User: How does this 79-residue minibinder sit on its target, a helix-turn-helix domain-containing protein from Bacillus?

Target sequence: MYKSKDRDAIKKFLEDEILNTSQALEILGFTRQYLNQLVKTGELEPMKEMPRDRLFLKEDILDFQKHRRK

Starting design: EAAKRRRQKIFRRDLMLFIEFNKYMVREEGSKEALALYNEGKKYLKEFDADPESMEAIMGTPFYEPMQAFMRIFNKLAQ

Predicted complex (target, then binder):
């Protein structure tokens, strides 16, 4: 059962662990066009697609950044 | 068919989000309830990845109720 305390916890989770497209671009240092290409090819998978944006797990973005530099 | 594979893909992403939320709650608050849901969620993800047809069986368990409640709140907040 979710209460107002649980809503606050989910909000904090979203703020702490989830990135939108602009935030992902800021970390990666990529163009929006290149990020869109990576998503299209499946090299980077968004956690959620929204009408005007995408959501990513922060961990996935950081892992991509780390392994991409190889 | 295509519609079925789309529902399965959405289900997997929602399940992964729910797993990650419960992992976060264990880390941030030491929640024993979240630990149980995290472990159960990982079990179901393994079952789903071995057989995506298991989606409907998983949706029939008590586990699915808190997962749906989480996703409803998450989706509303993420708008």
């Amino acid at each position: 059962m979710y209460k107002s305390k649980d809503r606050d916890a989910i909000k904090k989770f979203l703020e702490d662990e989830i990135l939108n497209t602009s935030q992902a671009l800021e970390i990666l240092g990529f163009t929006r066009q290149y990020l869109n290409q990576l998503v299209k090819t499946g090299e980077l998978e968004p956690m959620k697609e929204m009408p005007r944006d995408r959501l990513f797990l922060k961990e996935d973005i950081l892992d991509f950044q780390k392994h991409r530099r190889k | 068919e295509a519609a079925k594979r789309r529902r399965q893909k959405i289900f997997r992403r929602d399940l992964m989000l729910f797993i990650e939320f419960n992992k976060y709650m264990v880390r941030e608050e030491g929640s024993k309830e979240a630990l149980a849901l995290y472990n159960e969620g990982k079990k179901y993800l393994k079952e789903f990845d071995a057989d995506p047809e298991s989606m409907e069986a998983i949706m029939g368990t008590p586990f699915y109720e808190p997962m749906q409640a989480f996703m409803r709140i998450f989706n509303k907040l993420a708008q």

Expert: It uses helices 1 and 4. Binder F21, F70, I73, F74 and L77 cover a hydrophobic patch around target I10, F13 and L14. At the edges, binder D14 forms a salt bridge with target K48, and binder R27 forms one with target E17. All structures and outcomes here are computed predictions, untested by experiment.

User: What happens in the first step, N75Y in helix 4?

Expert: Binder N75 only grazes target K48. With tyrosine, predicted affinity is lower, so the starting design remains the current lead. The ring rests against target K48, which loses its salt bridge to binder D14. That loss may outweigh the new contact.

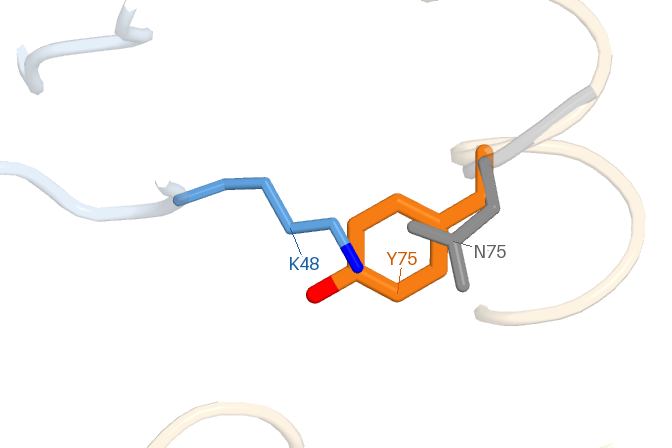
N75Y beside target K48, with the old side chain gray, the new one orange and target residues blue. Here and below, any dashes link polar atoms that lie close in one sampled model; a bond that most other predictions lack is treated as absent in the text.

User: What about E20K in helix 1?

Expert: Binder E20 touches target L57 and sits near the like-charged E59. Predicted binding is about unchanged, and the substitution is not kept. Lysine bridges to target E59 and touches F13 and L57, so the contacts alone don't explain the lack of gain.

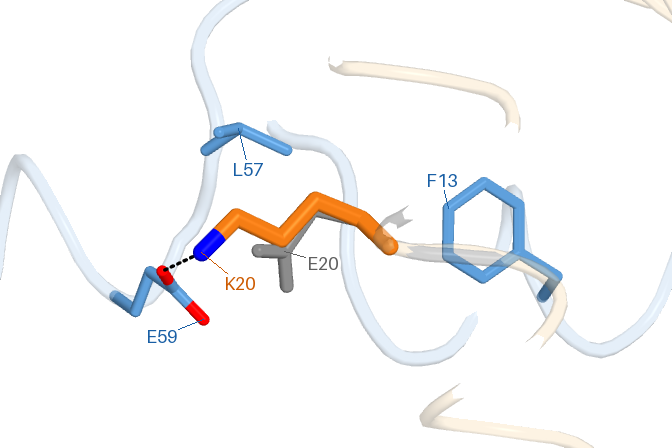
E20K with target F13, L57 and E59.

User: And R13K, in the same helix?

Expert: Binder R13 skims target P46 through E49. The variant is predicted to bind more tightly and becomes the current lead. Lysine forms a salt bridge with target E45 and a hydrogen bond to the P46 backbone. Its shorter side chain probably places the charge where both can reach it.

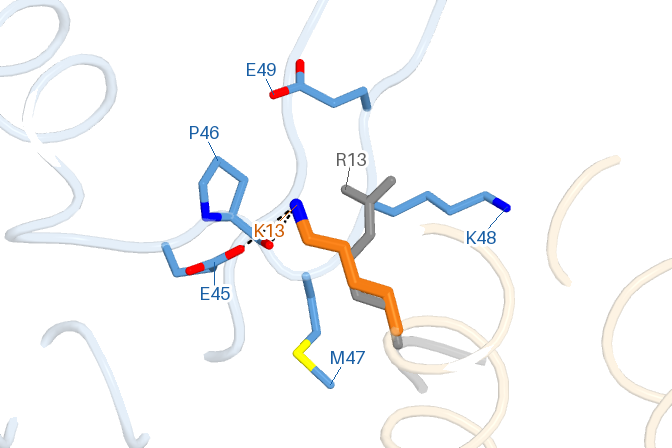
R13K with target E45, P46, M47, K48 and E49.

User: What does Y24I do, further along helix 1?

Expert: Binder Y24 lies across target K12, F13, D16 and E17, hydrogen bonding to K12 and D16. The predicted effect is neutral, so tyrosine stays. Isoleucine touches only target F13 and E17, and binder R27 loses its salt bridge, suggesting that these polar links add little.

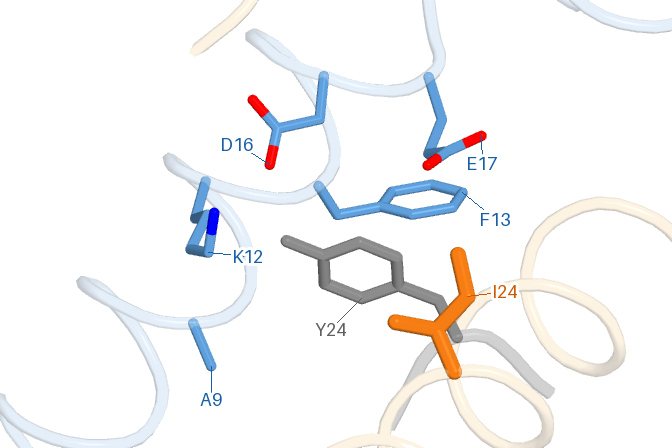
Y24I with target K12, F13, D16 and E17.

User: How about F74Q in helix 4?

Expert: Binder F74 nestles among target I10, F13, L14, I18 and L55. Glutamine is predicted to diminish binding greatly and is dropped. Of that group it reaches only L14, while adding a hydrogen bond to target K48. A polar amide likely leaves this hydrophobic hollow poorly filled.

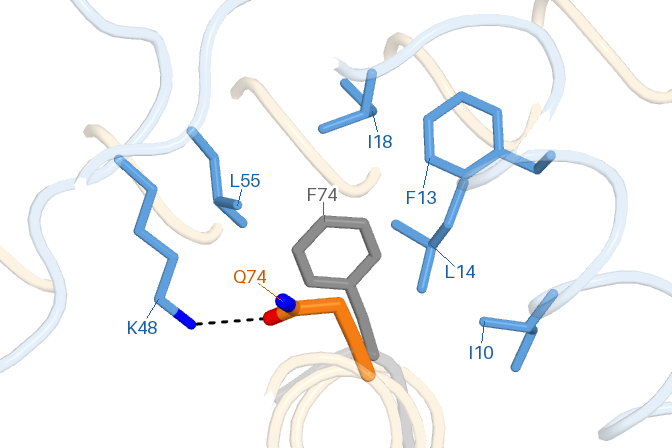
F74Q with target I10, F13, L14, I18, K48 and L55.

User: What comes of E40I/N75D?

Expert: Binder E40, in helix 2, has no lasting target contact, and N75 brushes target K48 and M50. Predicted affinity holds level, and neither substitution is kept. Aspartate bridges to target K48, while binder I40 stays off the interface. An exposed charge pair may gain little over contact with water.

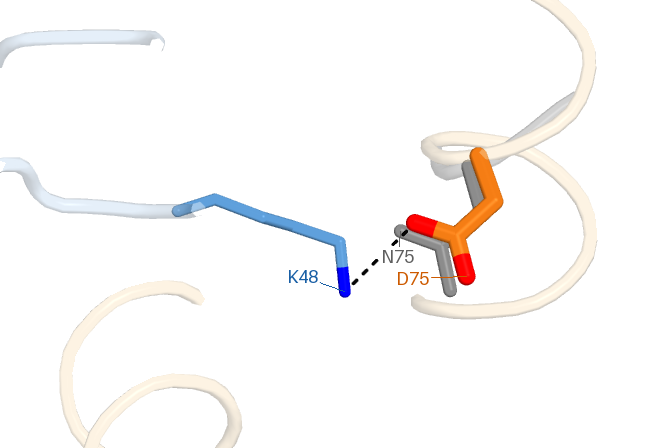
N75D beside target K48.

User: And F21I/Y24V, both in helix 1?

Expert: Binder F21 covers target A9, I10 and F13, while Y24 spans target K12, F13, D16 and E17. This pair is predicted to bind far worse and is discarded. Isoleucine keeps target I10 and F13, valine keeps F13 and E17, and target A9 loses contact with binder positions 21 and 25. Since isoleucine is tolerated at 24, losing the F21 ring is the likelier cause, though this step does not isolate it.

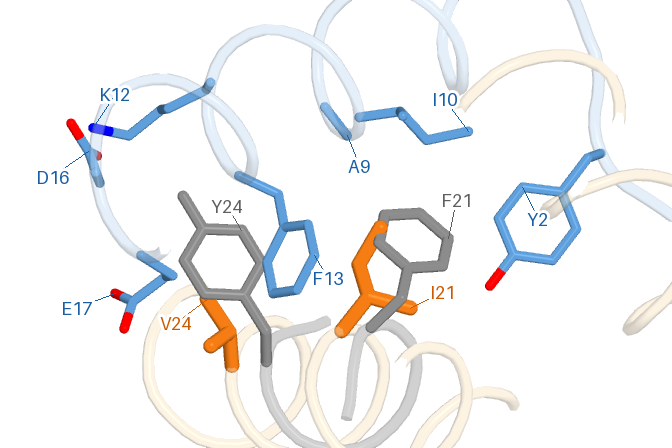
F21I/Y24V with target A9, I10, K12, F13, D16 and E17.

User: What does K9Y/D14W do in that helix?

Expert: Binder K9 lightly touches target E45, and D14 pairs with target K48. The predicted effect is strongly negative, so the current lead stands. Tyrosine meets target E45 and tryptophan meets M47, but the salt bridge is gone, and binder F21 and Y24 lose some contacts. Lost charge or added bulk may shift the helix, and either substitution could contribute.

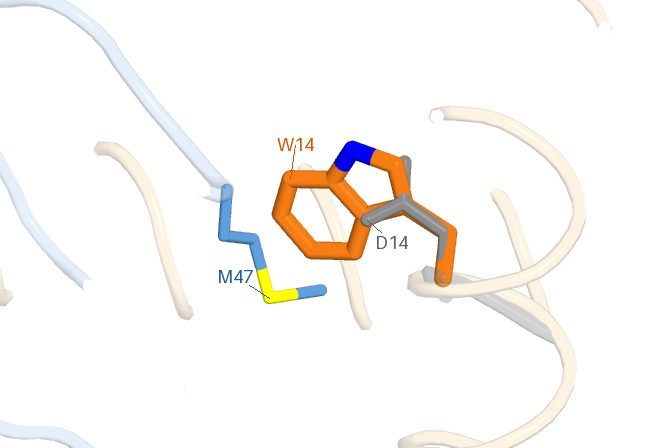
D14W near target M47, with the old binder laid onto the new pose.

User: How does Y24W fare?

Expert: Binder Y24 offers its ring to target F13 and E17 and hydrogen bonds to K12 and D16. The variant is predicted to bind about as well and is not adopted. Tryptophan retains target K12, F13 and E17 without the hydrogen bonds, suggesting that this site has room to spare.

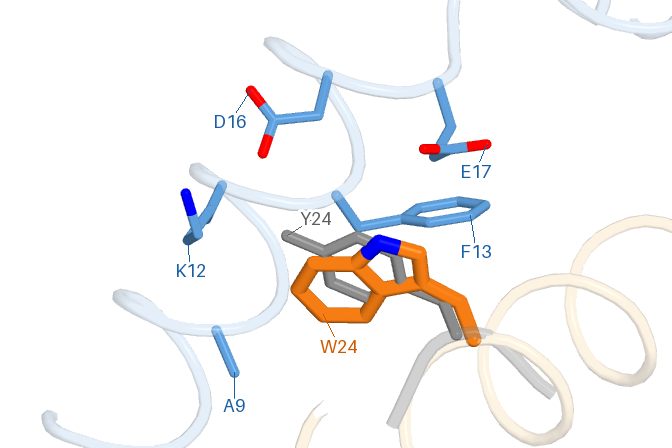
Y24W with target K12, F13, D16 and E17.

User: What about E20K/A69E?

Expert: In the current lead, binder E20 touches target F13 and L57 near E59, and A69 in helix 4 touches target Y2. Predicted affinity hardly moves, so both are set aside. Lysine again bridges to target E59, and glutamate keeps the Y2 contact. The charge at binder position 20 seems to matter little.

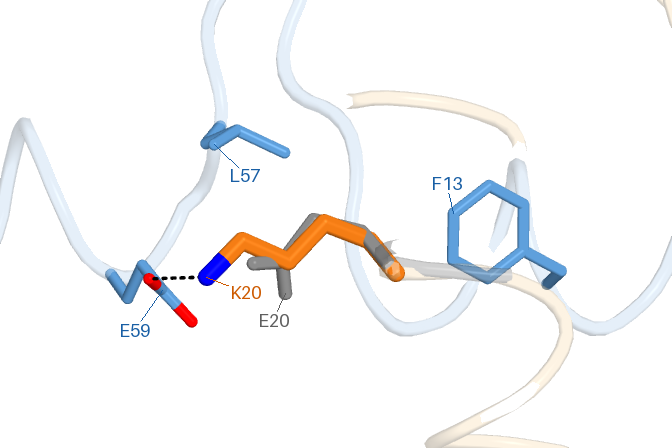
E20K with target F13, L57 and E59.

User: And K13N/I73L?

Expert: Binder K13 engages target E45 and the P46 backbone, while I73 in helix 4 meets target Y2, R7 and I10. There is no clear predicted effect, and the pair is not kept. Leucine holds target R7 and I10, but asparagine merely grazes M47. The contacts don't explain why giving up the lysine costs so little here.

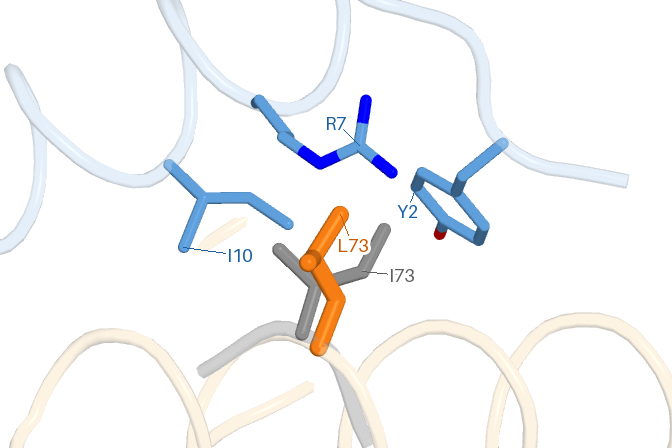
I73L with target Y2, R7 and I10.

User: What does L77I do, near the end of helix 4?

Expert: Binder L77 rests on target R7, I10 and K11. Predicted binding is similar, and leucine stays. Isoleucine trades target R7 for L14, probably an even exchange of nonpolar contact.

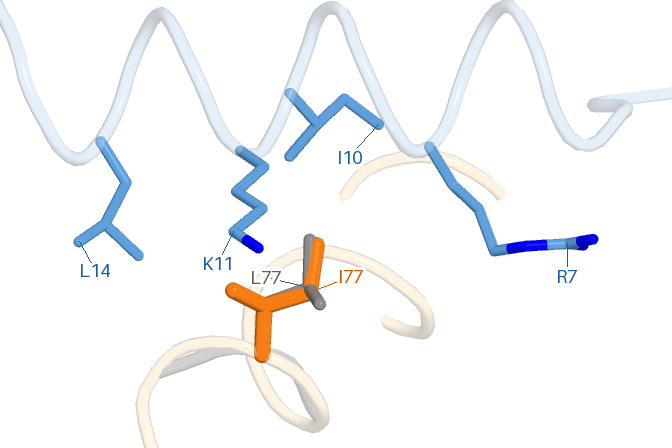
L77I with target R7, I10, K11 and L14.

User: How about Y24R/R27K?

Expert: Binder Y24 covers target K12, F13, D16 and E17, and R27, a turn along helix 1, pairs with that E17. The predicted effect is neutral, leaving the current lead in place. The new arginine touches target F13 and bridges to D16 and E17, while the lysine makes no lasting contact. One arginine appears to take over from the other.

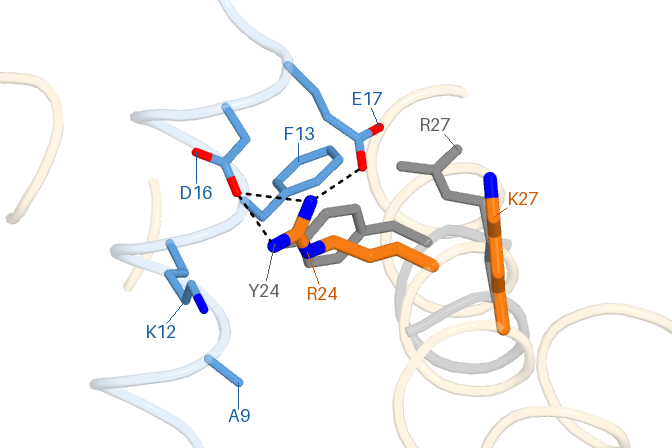
Y24R/R27K with target K12, F13, D16 and E17.

User: What happens with D14E/L17F in helix 1?

Expert: Binder D14 pairs with target K48, and L17 sits against target F13 and M47. The variant is predicted to bind much more weakly and is rejected. Glutamate loses the salt bridge despite keeping the charge, and phenylalanine meets target I18, M47 and K48. The ring may crowd that lysine, or glutamate may be too long to pair well; the two effects aren't separated.

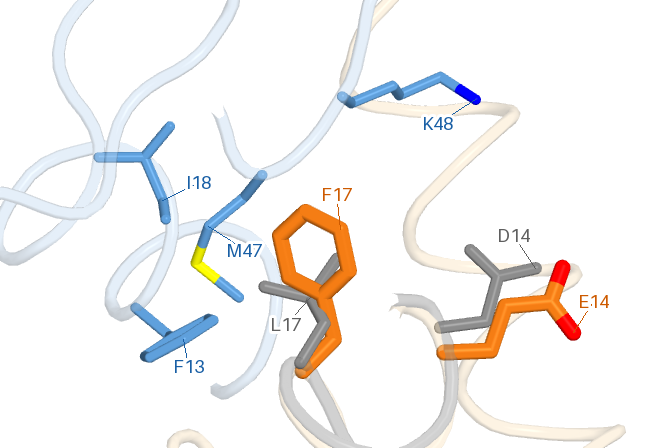
D14E/L17F with target F13, I18, M47 and K48.

User: And E1S/N75L?

Expert: Binder E1, in the terminal loop, has no stable target contact, and N75 skims target K48 and M50. The pair is predicted to boost binding, and both join the current lead. Leucine settles against target K48 and M50, while serine remains off the interface. A closer fit to the lysine's hydrocarbon stem and the methionine is a plausible reason, although E1S may contribute.

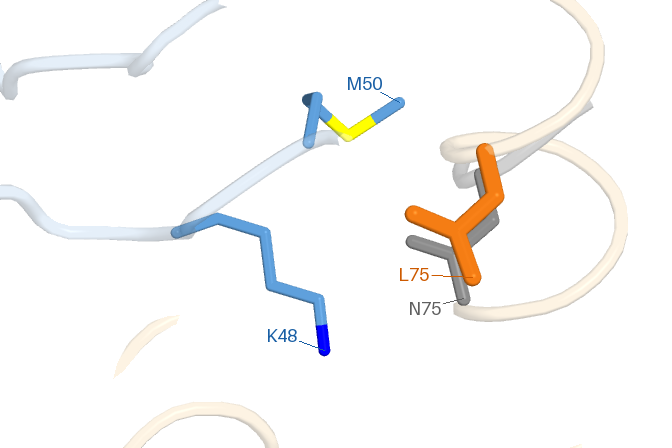
N75L with target K48 and M50.

User: What does P66A/F74L do in helix 4?

Expert: Binder P66 touches target Y2, and F74 fills the hollow of target I10, F13, L14, I18 and L55. Predicted affinity is about the same, so neither is carried forward. Alanine only brushes target Y2, and leucine retains I10, F13 and L14. Set beside glutamine, this suggests that hydrophobicity matters more here than an aromatic ring.

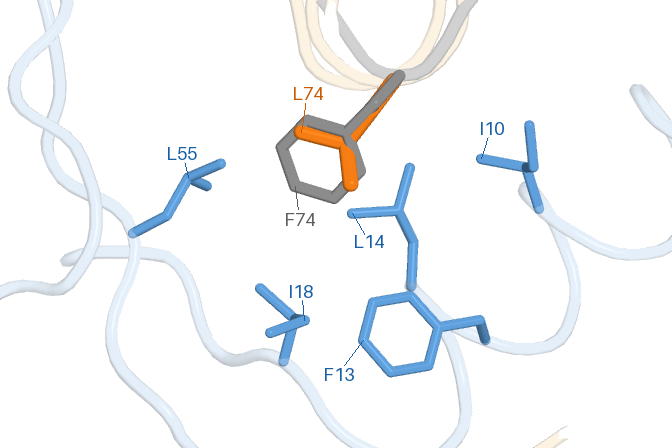
F74L with target I10, F13, L14, I18 and L55.

User: How does Y24F/P66S compare?

Expert: Binder Y24 touches target K12, F13 and E17 and hydrogen bonds to D16, while P66 rests on target Y2. The variant is predicted to bind comparably and is not kept. Phenylalanine loses only target D16, and serine scarcely reaches Y2. Both the hydroxyl and the proline seem dispensable.

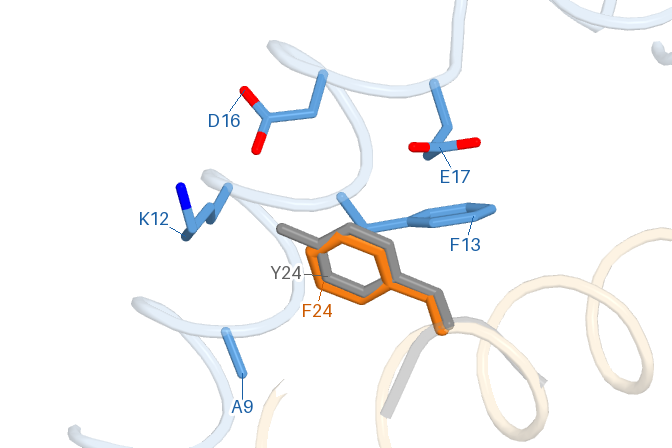
Y24F with target K12, F13, D16 and E17.

User: And L75E?

Expert: Binder L75 lies against target K48 and M50. Predicted binding is essentially unchanged, so leucine remains. Glutamate gives up target M50 but lies along K48 and forms a salt bridge with it, which may compensate. A medium-sized side chain resting on that lysine seems to be the common feature.

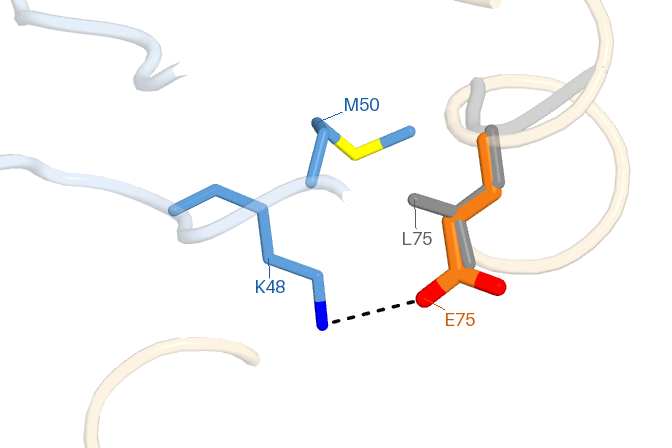
L75E with target K48 and M50.

User: Which design is best overall?

Expert: It is E1S/R13K/N75L, which is predicted to bind far better than the start, with a confidently modelled interface.

Final design: SAAKRRRQKIFRKDLMLFIEFNKYMVREEGSKEALALYNEGKKYLKEFDADPESMEAIMGTPFYEPMQAFMRIFLKLAQ

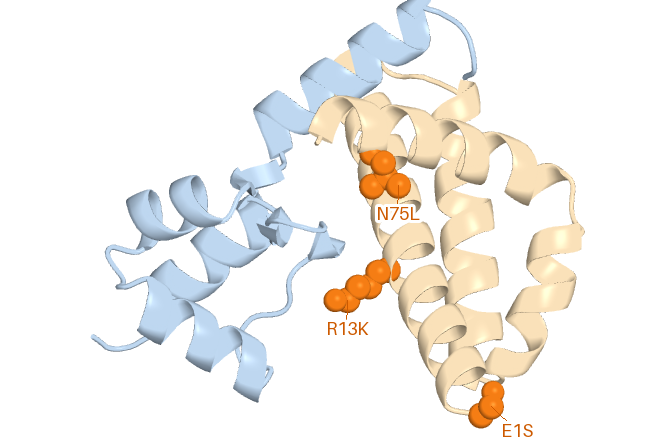
The final complex, with the target pale blue, the binder pale orange and the side chains of E1S/R13K/N75L as orange spheres.

User: What does this target want from a binder?

Expert: The predictions favor hydrophobic cover over target I10, F13 and L14. That means phenylalanine or leucine at binder position 74, probably phenylalanine at 21, and leucine or isoleucine at 73 and 77.

Along target E45 to M50, they favor lysine over arginine at binder position 13, keeping binder D14 and L17, and leucine or glutamate at 75. Binder positions 20, 24, 27, 66 and 69 look more tolerant, and new salt bridges at 20 or 24 bring no clear predicted gain.

They disfavor polar glutamine at 74, bulky tyrosine at 75, and shrinking 21 and 24 together. Every variant that loses the salt bridge from binder D14 to target K48 is also predicted to bind worse, so that pair looks worth preserving, although its loss always comes with other changes.